The binder covers a stretch of helices and adjoining loops on a polymerase beta nucleotidyltransferase domain-containing protein from Collinsella, a surface that mixes charged and nonpolar side chains.

Target sequence: MSDKVDAILKKSIDDVARDVPGYRSVLTRREAIAVARRVLALFPVTAAALFGSFARGEQTDKSDLDFLISFSPSARAGDVEDVRVALEYATGRGVDVVSTLDGQSRQFRDSATRDGVKILG

Starting nanobody (VHH): QVQLQESGGGLVQAGGSLRLSCAASGTISRILSMGWYRQAPGKEREFVATITIGGRTRYADSVKGRFTISRDNAKNTVYLQMNSLKPEDTAVYYCAVLVLNGIITRYWGQGTQVTVSS

Folding the sequences together gives this model.
Amino acid sequence: MSDKVDAILKKSIDDVARDVPGYRSVLTRREAIAVARRVLALFPVTAAALFGSFARGEQTDKSDLDFLISFSPSARAGDVEDVRVALEYATGRGVDVVSTLDGQSRQFRDSATRDGVKILG
Amino acid sequence: QVQLQESGGGLVQAGGSLRLSCAASGTISRILSMGWYRQAPGKEREFVATITIGGRTRYADSVKGRFTISRDNAKNTVYLQMNSLKPEDTAVYYCAVLVLNGIITRYWGQGTQVTVSS
Repeated sequence: MSDKVDAILKKSIDDVARDVPGYRSVLTRREAIAVARRVLALFPVTAAALFGSFARGEQTDKSDLDFLISFSPSARAGDVEDVRVALEYATGRGVDVVSTLDGQSRQFRDSATRDGVKILG
Repeated sequence: QVQLQESGGGLVQAGGSLRLSCAASGTISRILSMGWYRQAPGKEREFVATITIGGRTRYADSVKGRFTISRDNAKNTVYLQMNSLKPEDTAVYYCAVLVLNGIITRYWGQGTQVTVSS
């Protein structure tokens, strides 16, 4: 797992360095969690979970990643968007970050709670 | 070091339009994203819009449909077209740029005032 995660990160970083348009790598749920854990360690994040198709094991090569992320009180304006961007470049996938379940639909809240797979916290 | 220069703010009547610009200069290996935040008096700075290097955009719900973010990669410049302006859009608007120079760092502009009169 560690060697595979390193390879994913290296390719994504190389693609950014060469100004290559974003690509969608083939990722398993386990790989996505491992990559995300490494990225989120760089931010003031206290808890994180994966949800959506990746959490259910139903992902395709076109699936986006969905994260529910809790930030520490020391978080600053822009941290949410910075995390989203960093995760997109690290995984080569579109990424959605939700920092609160407040304001989300009931169906969304139920799905996140039911399907969530812990990354941190 | 990265420097950000915002421009395009000012006073405008409700229903009017403004276009903000932010140019990034300095030691830049790669810009990952550019965006706009705003801060009204007595409030916390809030997200407005962002555009990634790949062109993916995201907007705050309060501005969706009225504001359009775009970029000119050749000039390292981001724009915010603000249409159908409302008094509640009154704020200092800050450019924010996420840069990869060996590490990932976020830079802020000094801010440009937007005032929307009724």

Every structure and binding verdict here is computed, not measured. Numbering runs sequentially along each chain and follows no antibody scheme. All mutations are in the binder, and target residues are always identified as such. Each trial is compared with the parent, the best design so far.

## Trial 1

Problem: Would swapping the parent for the CDR3 variant p.Arg106Met improve the design?

Solution: No, a large setback is predicted. Arg106 forms a salt bridge with target Asp82 and lies against target Gly78, hydrogen bonding to its backbone. Methionine offers neither the charge nor the hydrogen-bond donors, which may be why the variant cannot be placed reliably.

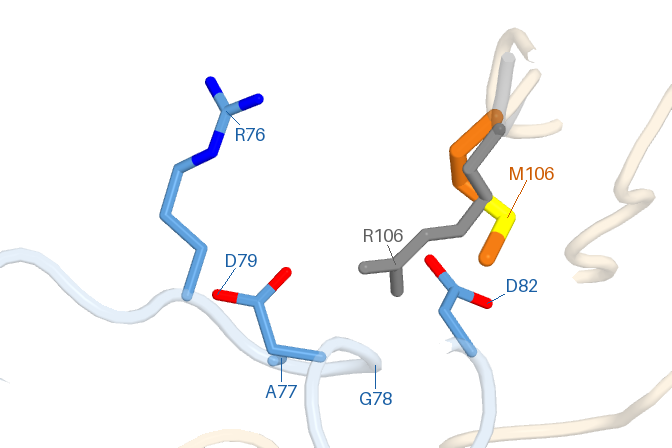
The p.Arg106Met variant on the parent's pose, with the old side chain gray, the new one orange, and target residues, including Gly78 and Asp82, blue. Here and below, any dashes link polar atoms that lie close in one sampled model; the text goes by what most predictions agree on, which may be fewer bonds.

## Trial 2

Problem: Would p.Arg106Leu disrupt binding?

Solution: Yes, predicted binding is severely disrupted, and no dependable pose emerges. A second nonpolar replacement suggests that bulk cannot substitute for arginine's polar contacts.

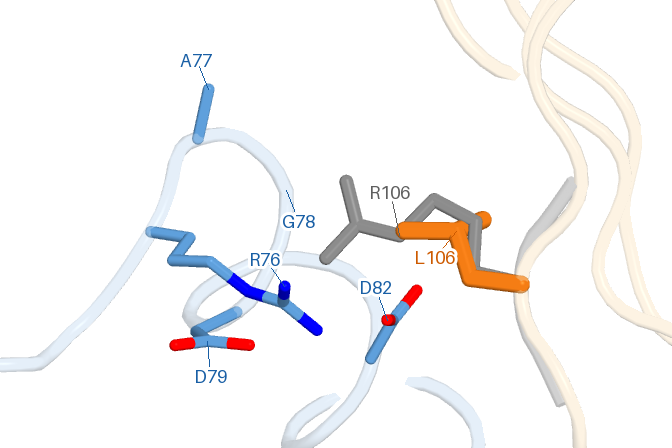
The p.Arg106Leu variant on the parent's pose, with target Gly78 and Asp82.

## Trial 3

Problem: True or false: the CDR3 variant p.Gly102Asp binds less tightly than the parent.

Solution: False; it is predicted to bind more tightly and becomes the parent. Gly102 has no consistent partner, whereas aspartate grazes target Ser2 and Asp6. The benefit may be indirect: binder Arg30 gains packing and a hydrogen bond with target Tyr89, and binder Arg106 settles against target Asp82.

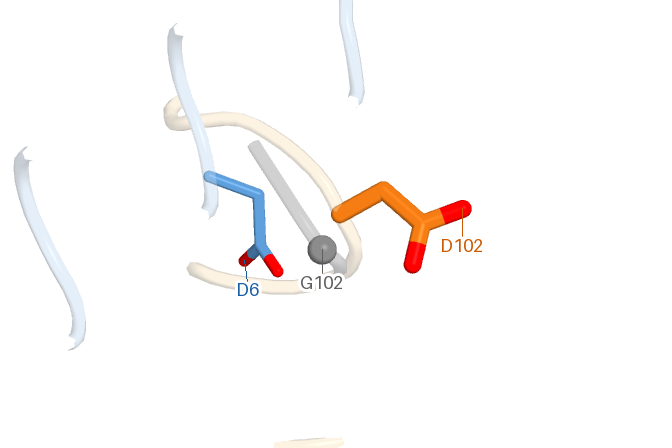
Mutation p.Gly102Asp with target Asp6.

## Trial 4

Problem: What is the expected affinity change for p.Ile103Asp in CDR3?

Solution: An increase is predicted, and the mutation is carried forward. Isoleucine rests against target Ser2, while aspartate makes no lasting contact, so the contacts do not explain the gain.

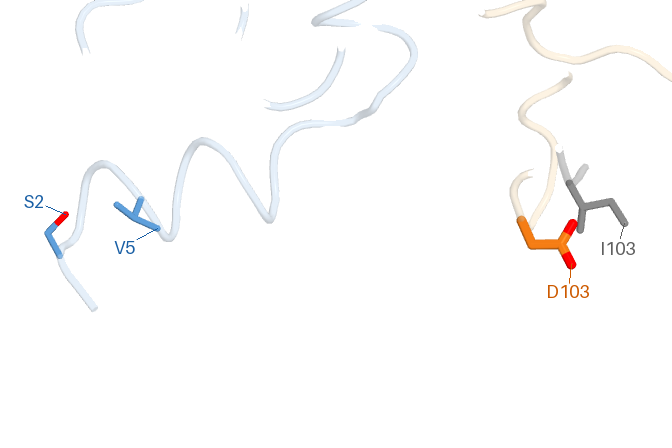
Mutation p.Ile103Asp with target Ser2 and Val5.

## Trial 5

Problem: How is the thermodynamic favourability of binding affected by combining p.Thr50Asp and p.Gly54Ser in CDR2 with p.Leu98Phe and p.Leu100Arg in CDR3?

Solution: It is predicted to fall steeply, with no reliable pose. In the parent, Thr50 meets target Glu81, Leu98 lies against target Asp82 and Val85, Leu100 grazes target Tyr89, and Gly54 has no regular partner. Repulsion from Asp50 or crowding by Phe98 is plausible, but no mutation is isolated.

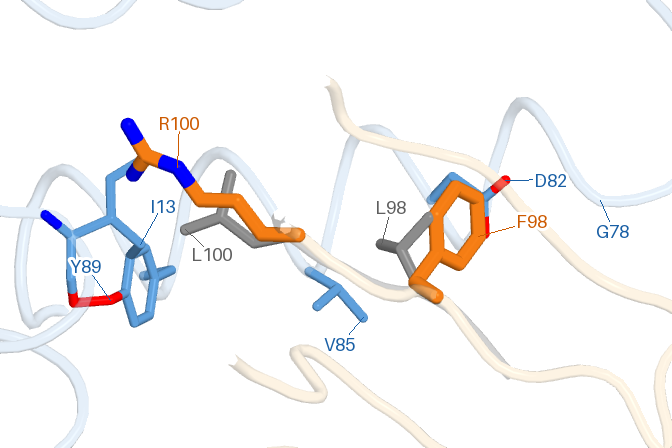
Mutations p.Leu100Arg and p.Leu98Phe on the parent's pose, with target Asp82, Val85 and Tyr89.

## Trial 6

Problem: Would adopting p.Ser29Asp in CDR1 improve on the parent?

Solution: No, the prediction is a lateral change, and the parent stays. Serine has no consistent contact, and aspartate adds a salt bridge with target Lys10. The cost of removing water from the charges may cancel their attraction.

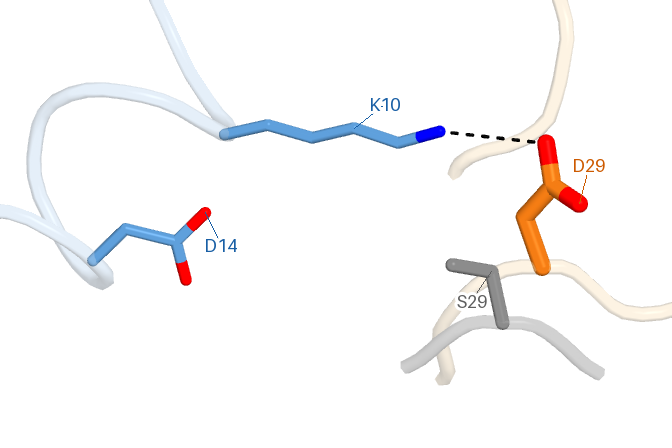
Mutation p.Ser29Asp with target Lys10 and Asp14.

## Trial 7

Problem: Would p.Arg106Glu in CDR3 disrupt binding?

Solution: Yes, severe disruption is predicted. In this parent, Arg106 forms salt bridges with target Asp79 and Asp82 and a hydrogen bond to the backbone of target Ala77. Glutamate instead brings negative charge near target Asp82, probably repelling it. The pose shifts, separating binder Ile53 from target Tyr89 and binder Trp108 from target Ala77.

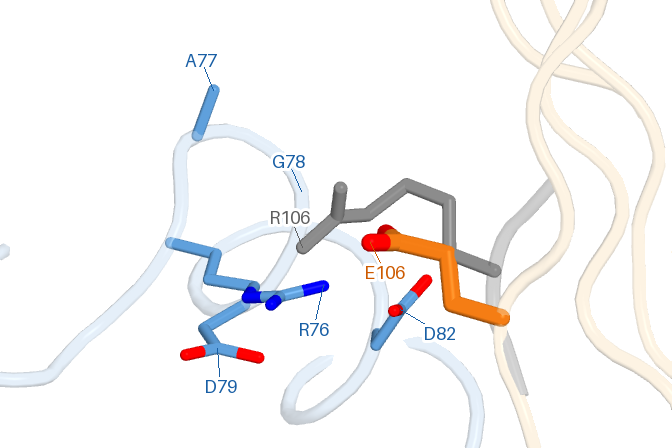
Mutation p.Arg106Glu with target Ala77, Asp79 and Asp82.

## Trial 8

Problem: True or false: a variant with p.Ser29Asp, p.Arg30Leu and p.Ser33Gly in CDR1 and p.Ile104Leu in CDR3 binds less tightly than the parent.

Solution: False; modelled binding is tighter, and all four mutations are kept. Leu30 packs against target Tyr89, whereas the parent's Arg30 no longer holds any contact. Leu104 retains isoleucine's contact with target Phe43 and adds target Leu9. Gly33 only skims target Val85, where serine sits closely, and position 29 has no firm partner before or after.

Elsewhere, binder Thr50 gains a hydrogen bond to target Glu81, binder Thr52 gains packing and a hydrogen bond with target Glu88, and binder Arg45 leaves target Ala77. Better nonpolar packing and the new bonds may both help, but no single mutation can be credited.

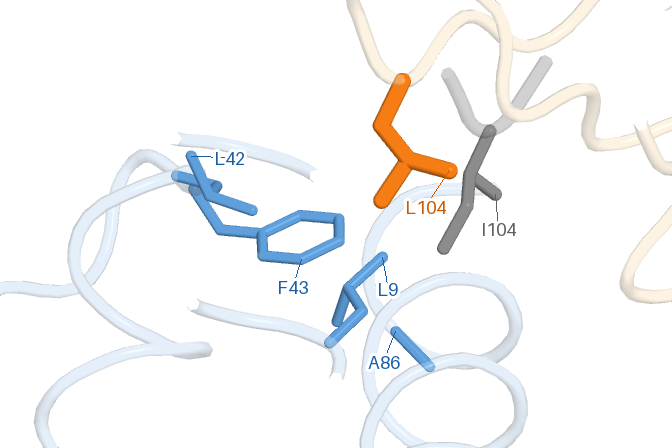
Mutation p.Ile104Leu with target Leu9, Leu42, Phe43 and Ala86.

## Trial 9

Problem: What affinity change is expected from p.Thr52Ser and p.Ile53Pro in CDR2 together with p.Leu100Phe and p.Asn101Ile in CDR3?

Solution: A large decrease is predicted. Thr52 packs against target Val85 and Glu88 and hydrogen bonds to the latter, which serine only brushes. Phe100 keeps target Leu9 but trades target Val5 for Asp6. Ile101 loses a faint contact with target Asp6, and position 53 still grazes target Tyr89.

Binder Leu32 moves from target Tyr89 to Ala86, binder Leu98 leaves target Val85, and binder Arg56 pairs with target Asp64 while nearing the like-charged target Arg84. Poorer fit along this helix may be responsible, though the mutations' effects cannot be separated.

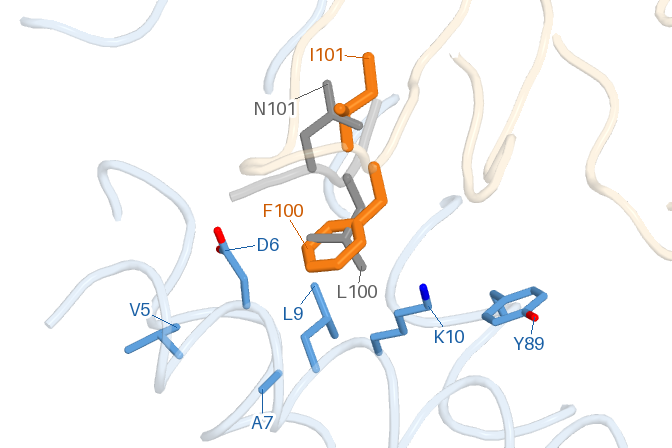
Mutations p.Leu100Phe and p.Asn101Ile with target Val5, Asp6 and Leu9.

## Trial 10

Problem: How does p.Asp102Ser in CDR3 affect the favourability of binding?

Solution: It is essentially unaffected in the prediction, and the parent stays. Serine gives up aspartate's packing against target Ser2, while binder Leu30 gains target Ile13. Negative charge at position 102 appears dispensable.

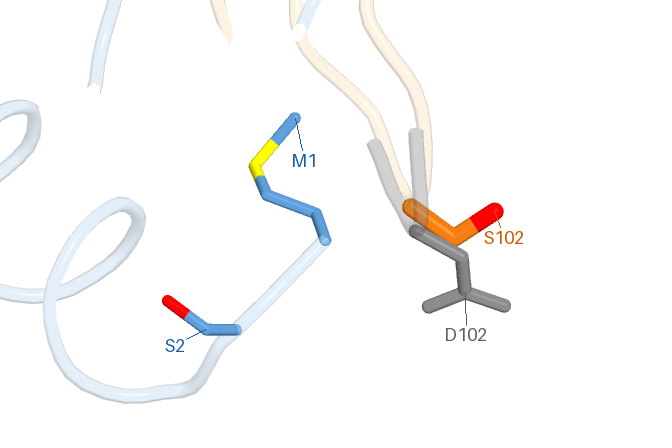
Mutation p.Asp102Ser with target Met1 and Ser2.

## Trial 11

Problem: Would replacing the parent with the CDR2 variant p.Thr50Tyr be an improvement?

Solution: No, a setback is predicted. Threonine packs against and hydrogen bonds to target Glu81, while tyrosine lies on target Val85 instead. Binder Thr52 and Arg56 both lose packing with target Glu88, and Thr52 loses its hydrogen bond, suggesting that the large ring unsettles its neighbours.

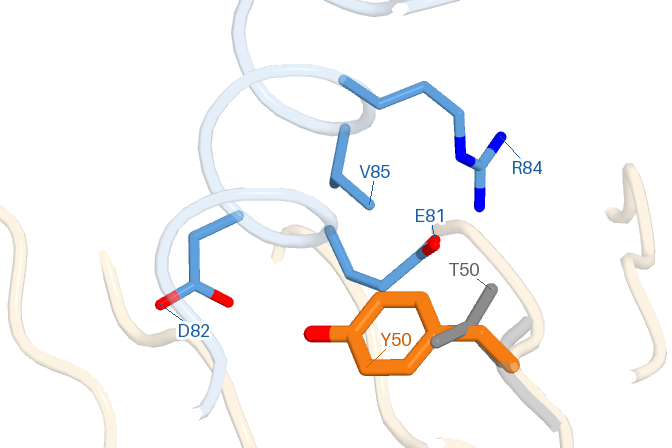
Mutation p.Thr50Tyr with target Glu81 and Val85.

## Trial 12

Problem: Would p.Asp103Tyr in CDR3 disrupt binding?

Solution: No, predicted binding looks undisturbed, and the parent is retained. The pose shifts, and a light touch on target Val5 gives way to equally light ones on target Asp6 and Lys10. Neither side chain seems to contribute much directly.

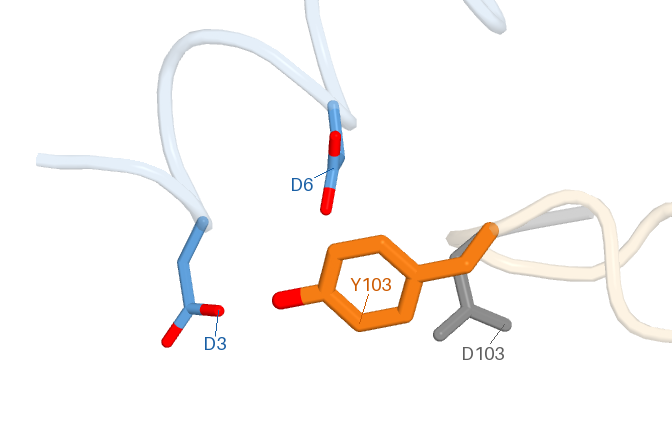
Mutation p.Asp103Tyr with target Asp3 and Asp6, the parent laid onto the variant's pose.

## Trial 13

Problem: True or false: the CDR1 variant p.Leu30Thr binds less tightly than the parent.

Solution: False; computed binding is roughly equal, and leucine stays. The smaller threonine only just reaches target Tyr89, so leucine's closer packing there appears nonessential.

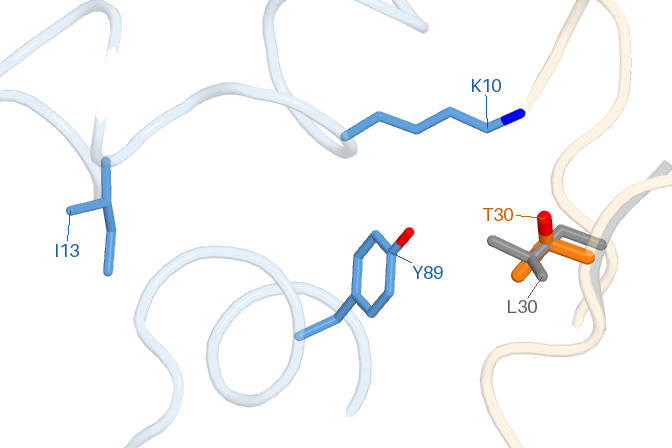
Mutation p.Leu30Thr with target Lys10, Ile13 and Tyr89.

## Trial 14

Problem: What is the expected affinity change for p.Asp102Thr in CDR3?

Solution: None to speak of is predicted, and aspartate stays. Both side chains rest against target Ser2, again suggesting that a small, neutral polar residue serves equally well.

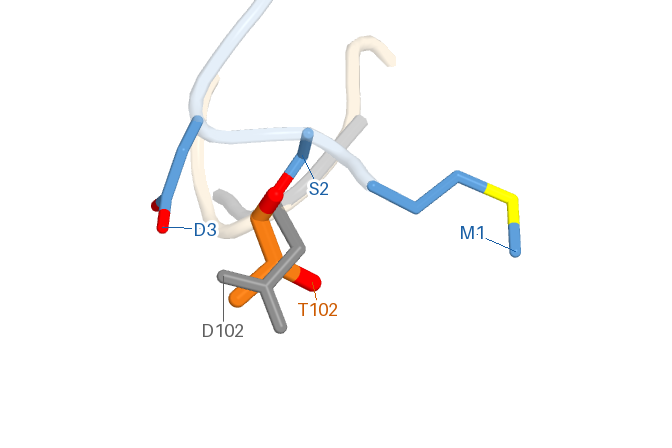
Mutation p.Asp102Thr with target Met1, Ser2 and Asp3.

## Trial 15

Problem: How is the favourability of binding affected by p.Ile53Leu in CDR2?

Solution: It is predicted to stay about level, so the parent remains. Leucine packs against target Tyr89, which isoleucine only skims, but the closer contact brings no evident benefit.

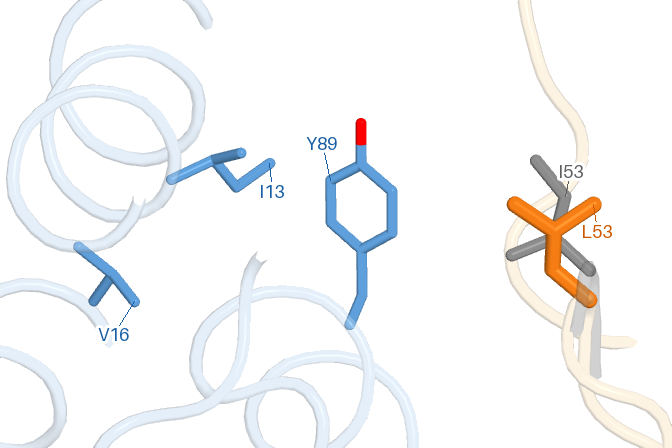
Mutation p.Ile53Leu with target Ile13, Val16 and Tyr89.

## Trial 16

Problem: Would combining p.Leu32Asn in CDR1, p.Arg58Leu in CDR2, and p.Asp103Glu and p.Leu104Val in CDR3 improve on the parent?

Solution: No, a large setback is predicted, and the variant's placement is uncertain. In the parent, Leu32 lies against target Tyr89, Arg58 pairs with target Glu81, Asp103 grazes target Val5, and Leu104 covers target Leu9 and Phe43. Losing the salt bridge or nonpolar packing could matter, but the cause is not isolated.

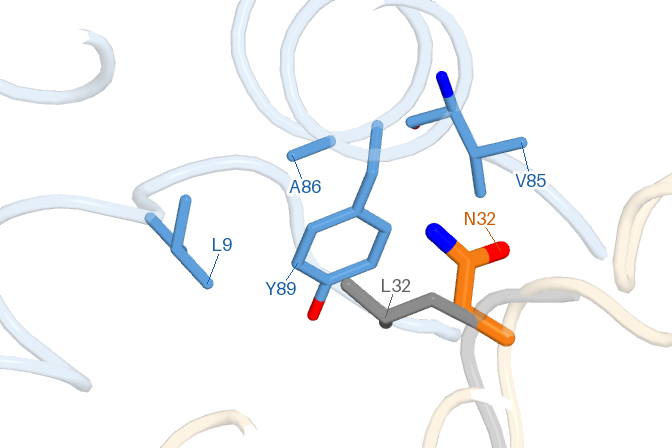
Mutation p.Leu32Asn on the parent's pose, with target Val85, Ala86 and Tyr89.

## Trial 17

Problem: Would p.Arg58Tyr in CDR2 disrupt binding?

Solution: Yes, modelled binding is badly disrupted. Tyrosine keeps the packing against target Arg84 and adds a hydrogen bond to target Glu88, but forfeits the salt bridge with target Glu81. The pose shifts, parting binder Thr50 from target Glu81 and binder Thr52 from target Val85. These losses probably outweigh the new bond.

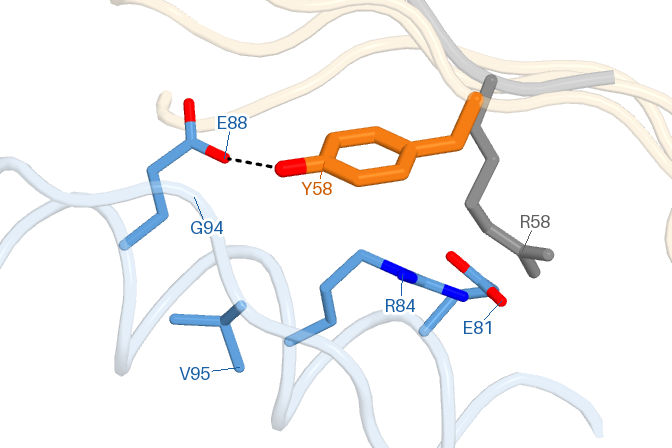
Mutation p.Arg58Tyr with target Glu81, Arg84 and Glu88.

## Trial 18

Problem: True or false: the p.Arg58Gln variant binds less tightly than the parent.

Solution: True, predicted binding is weaker, though the drop is smaller than with tyrosine. Glutamine still lies against target Arg84 but cannot form the salt bridge with target Glu81. That bridge seems worth more than relief from having two arginines close together.

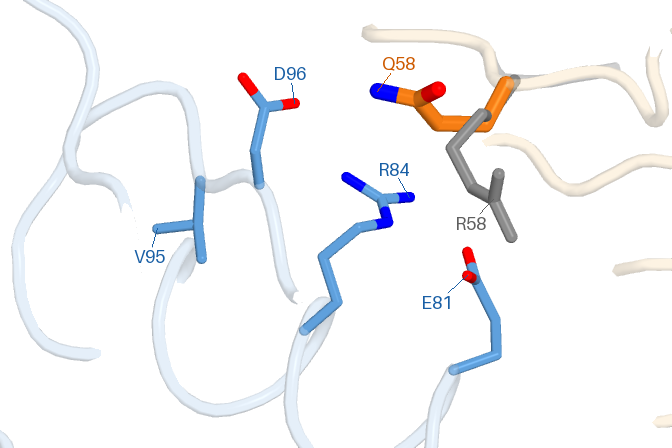
Mutation p.Arg58Gln with target Glu81 and Arg84.

## Trial 19

Problem: What affinity change is expected for p.Gly33Phe in CDR1?

Solution: A large decrease is predicted, with no trustworthy pose. Glycine skims target Val85, and the original serine already packs against it, so an aromatic ring probably has no room.

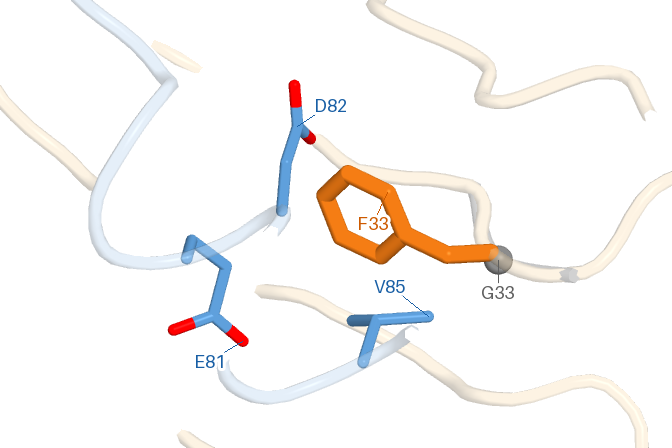
The p.Gly33Phe variant on the parent's pose, with target Glu81, Asp82 and Val85.

## The resulting design

The best design comes from trial 8 and carries p.Ser29Asp, p.Arg30Leu, p.Ser33Gly, p.Gly102Asp, p.Ile103Asp and p.Ile104Leu. Its interface is confidently modelled, and it is predicted to bind far better than the starting nanobody.

Final sequence: QVQLQESGGGLVQAGGSLRLSCAASGTIDLILGMGWYRQAPGKEREFVATITIGGRTRYADSVKGRFTISRDNAKNTVYLQMNSLKPEDTAVYYCAVLVLNDDLTRYWGQGTQVTVSS

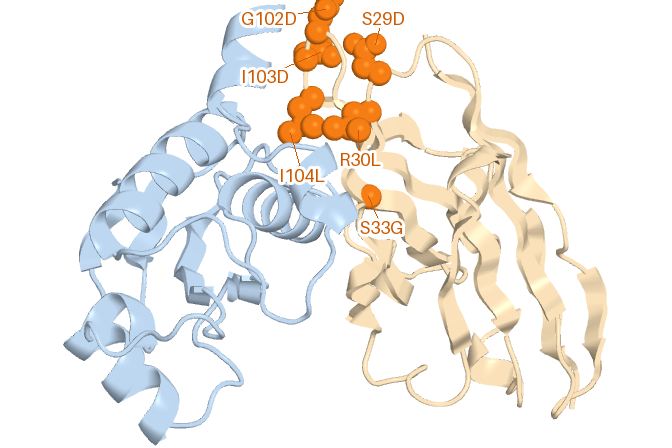
The final complex, with the target pale blue, the binder pale orange, and side chains that differ from the start as orange spheres.

## What this target wants

The predictions favour arginines facing the target's acidic patch: binder Arg106 for target Asp79 and Asp82, and binder Arg58 for target Glu81. They also favour a compact hydrogen-bonding side chain at binder position 50. Binder Thr52 and Arg56 engage target Glu88, while binder leucines 32, 98, 100 and 104 cover target Val5, Leu9, Phe43, Val85 and Tyr89, though none of these positions is tested alone. The unmutated framework residues Tyr37, Phe47 and Trp108 add packing.

Binder positions 29, 30, 53, 102 and 103 tolerate some variation, and an extra contact there need not help. The predictions argue against removing or reversing the charge at 106, neutralizing 58, or placing an aromatic ring at 33 or 50, where small side chains appear to fit best.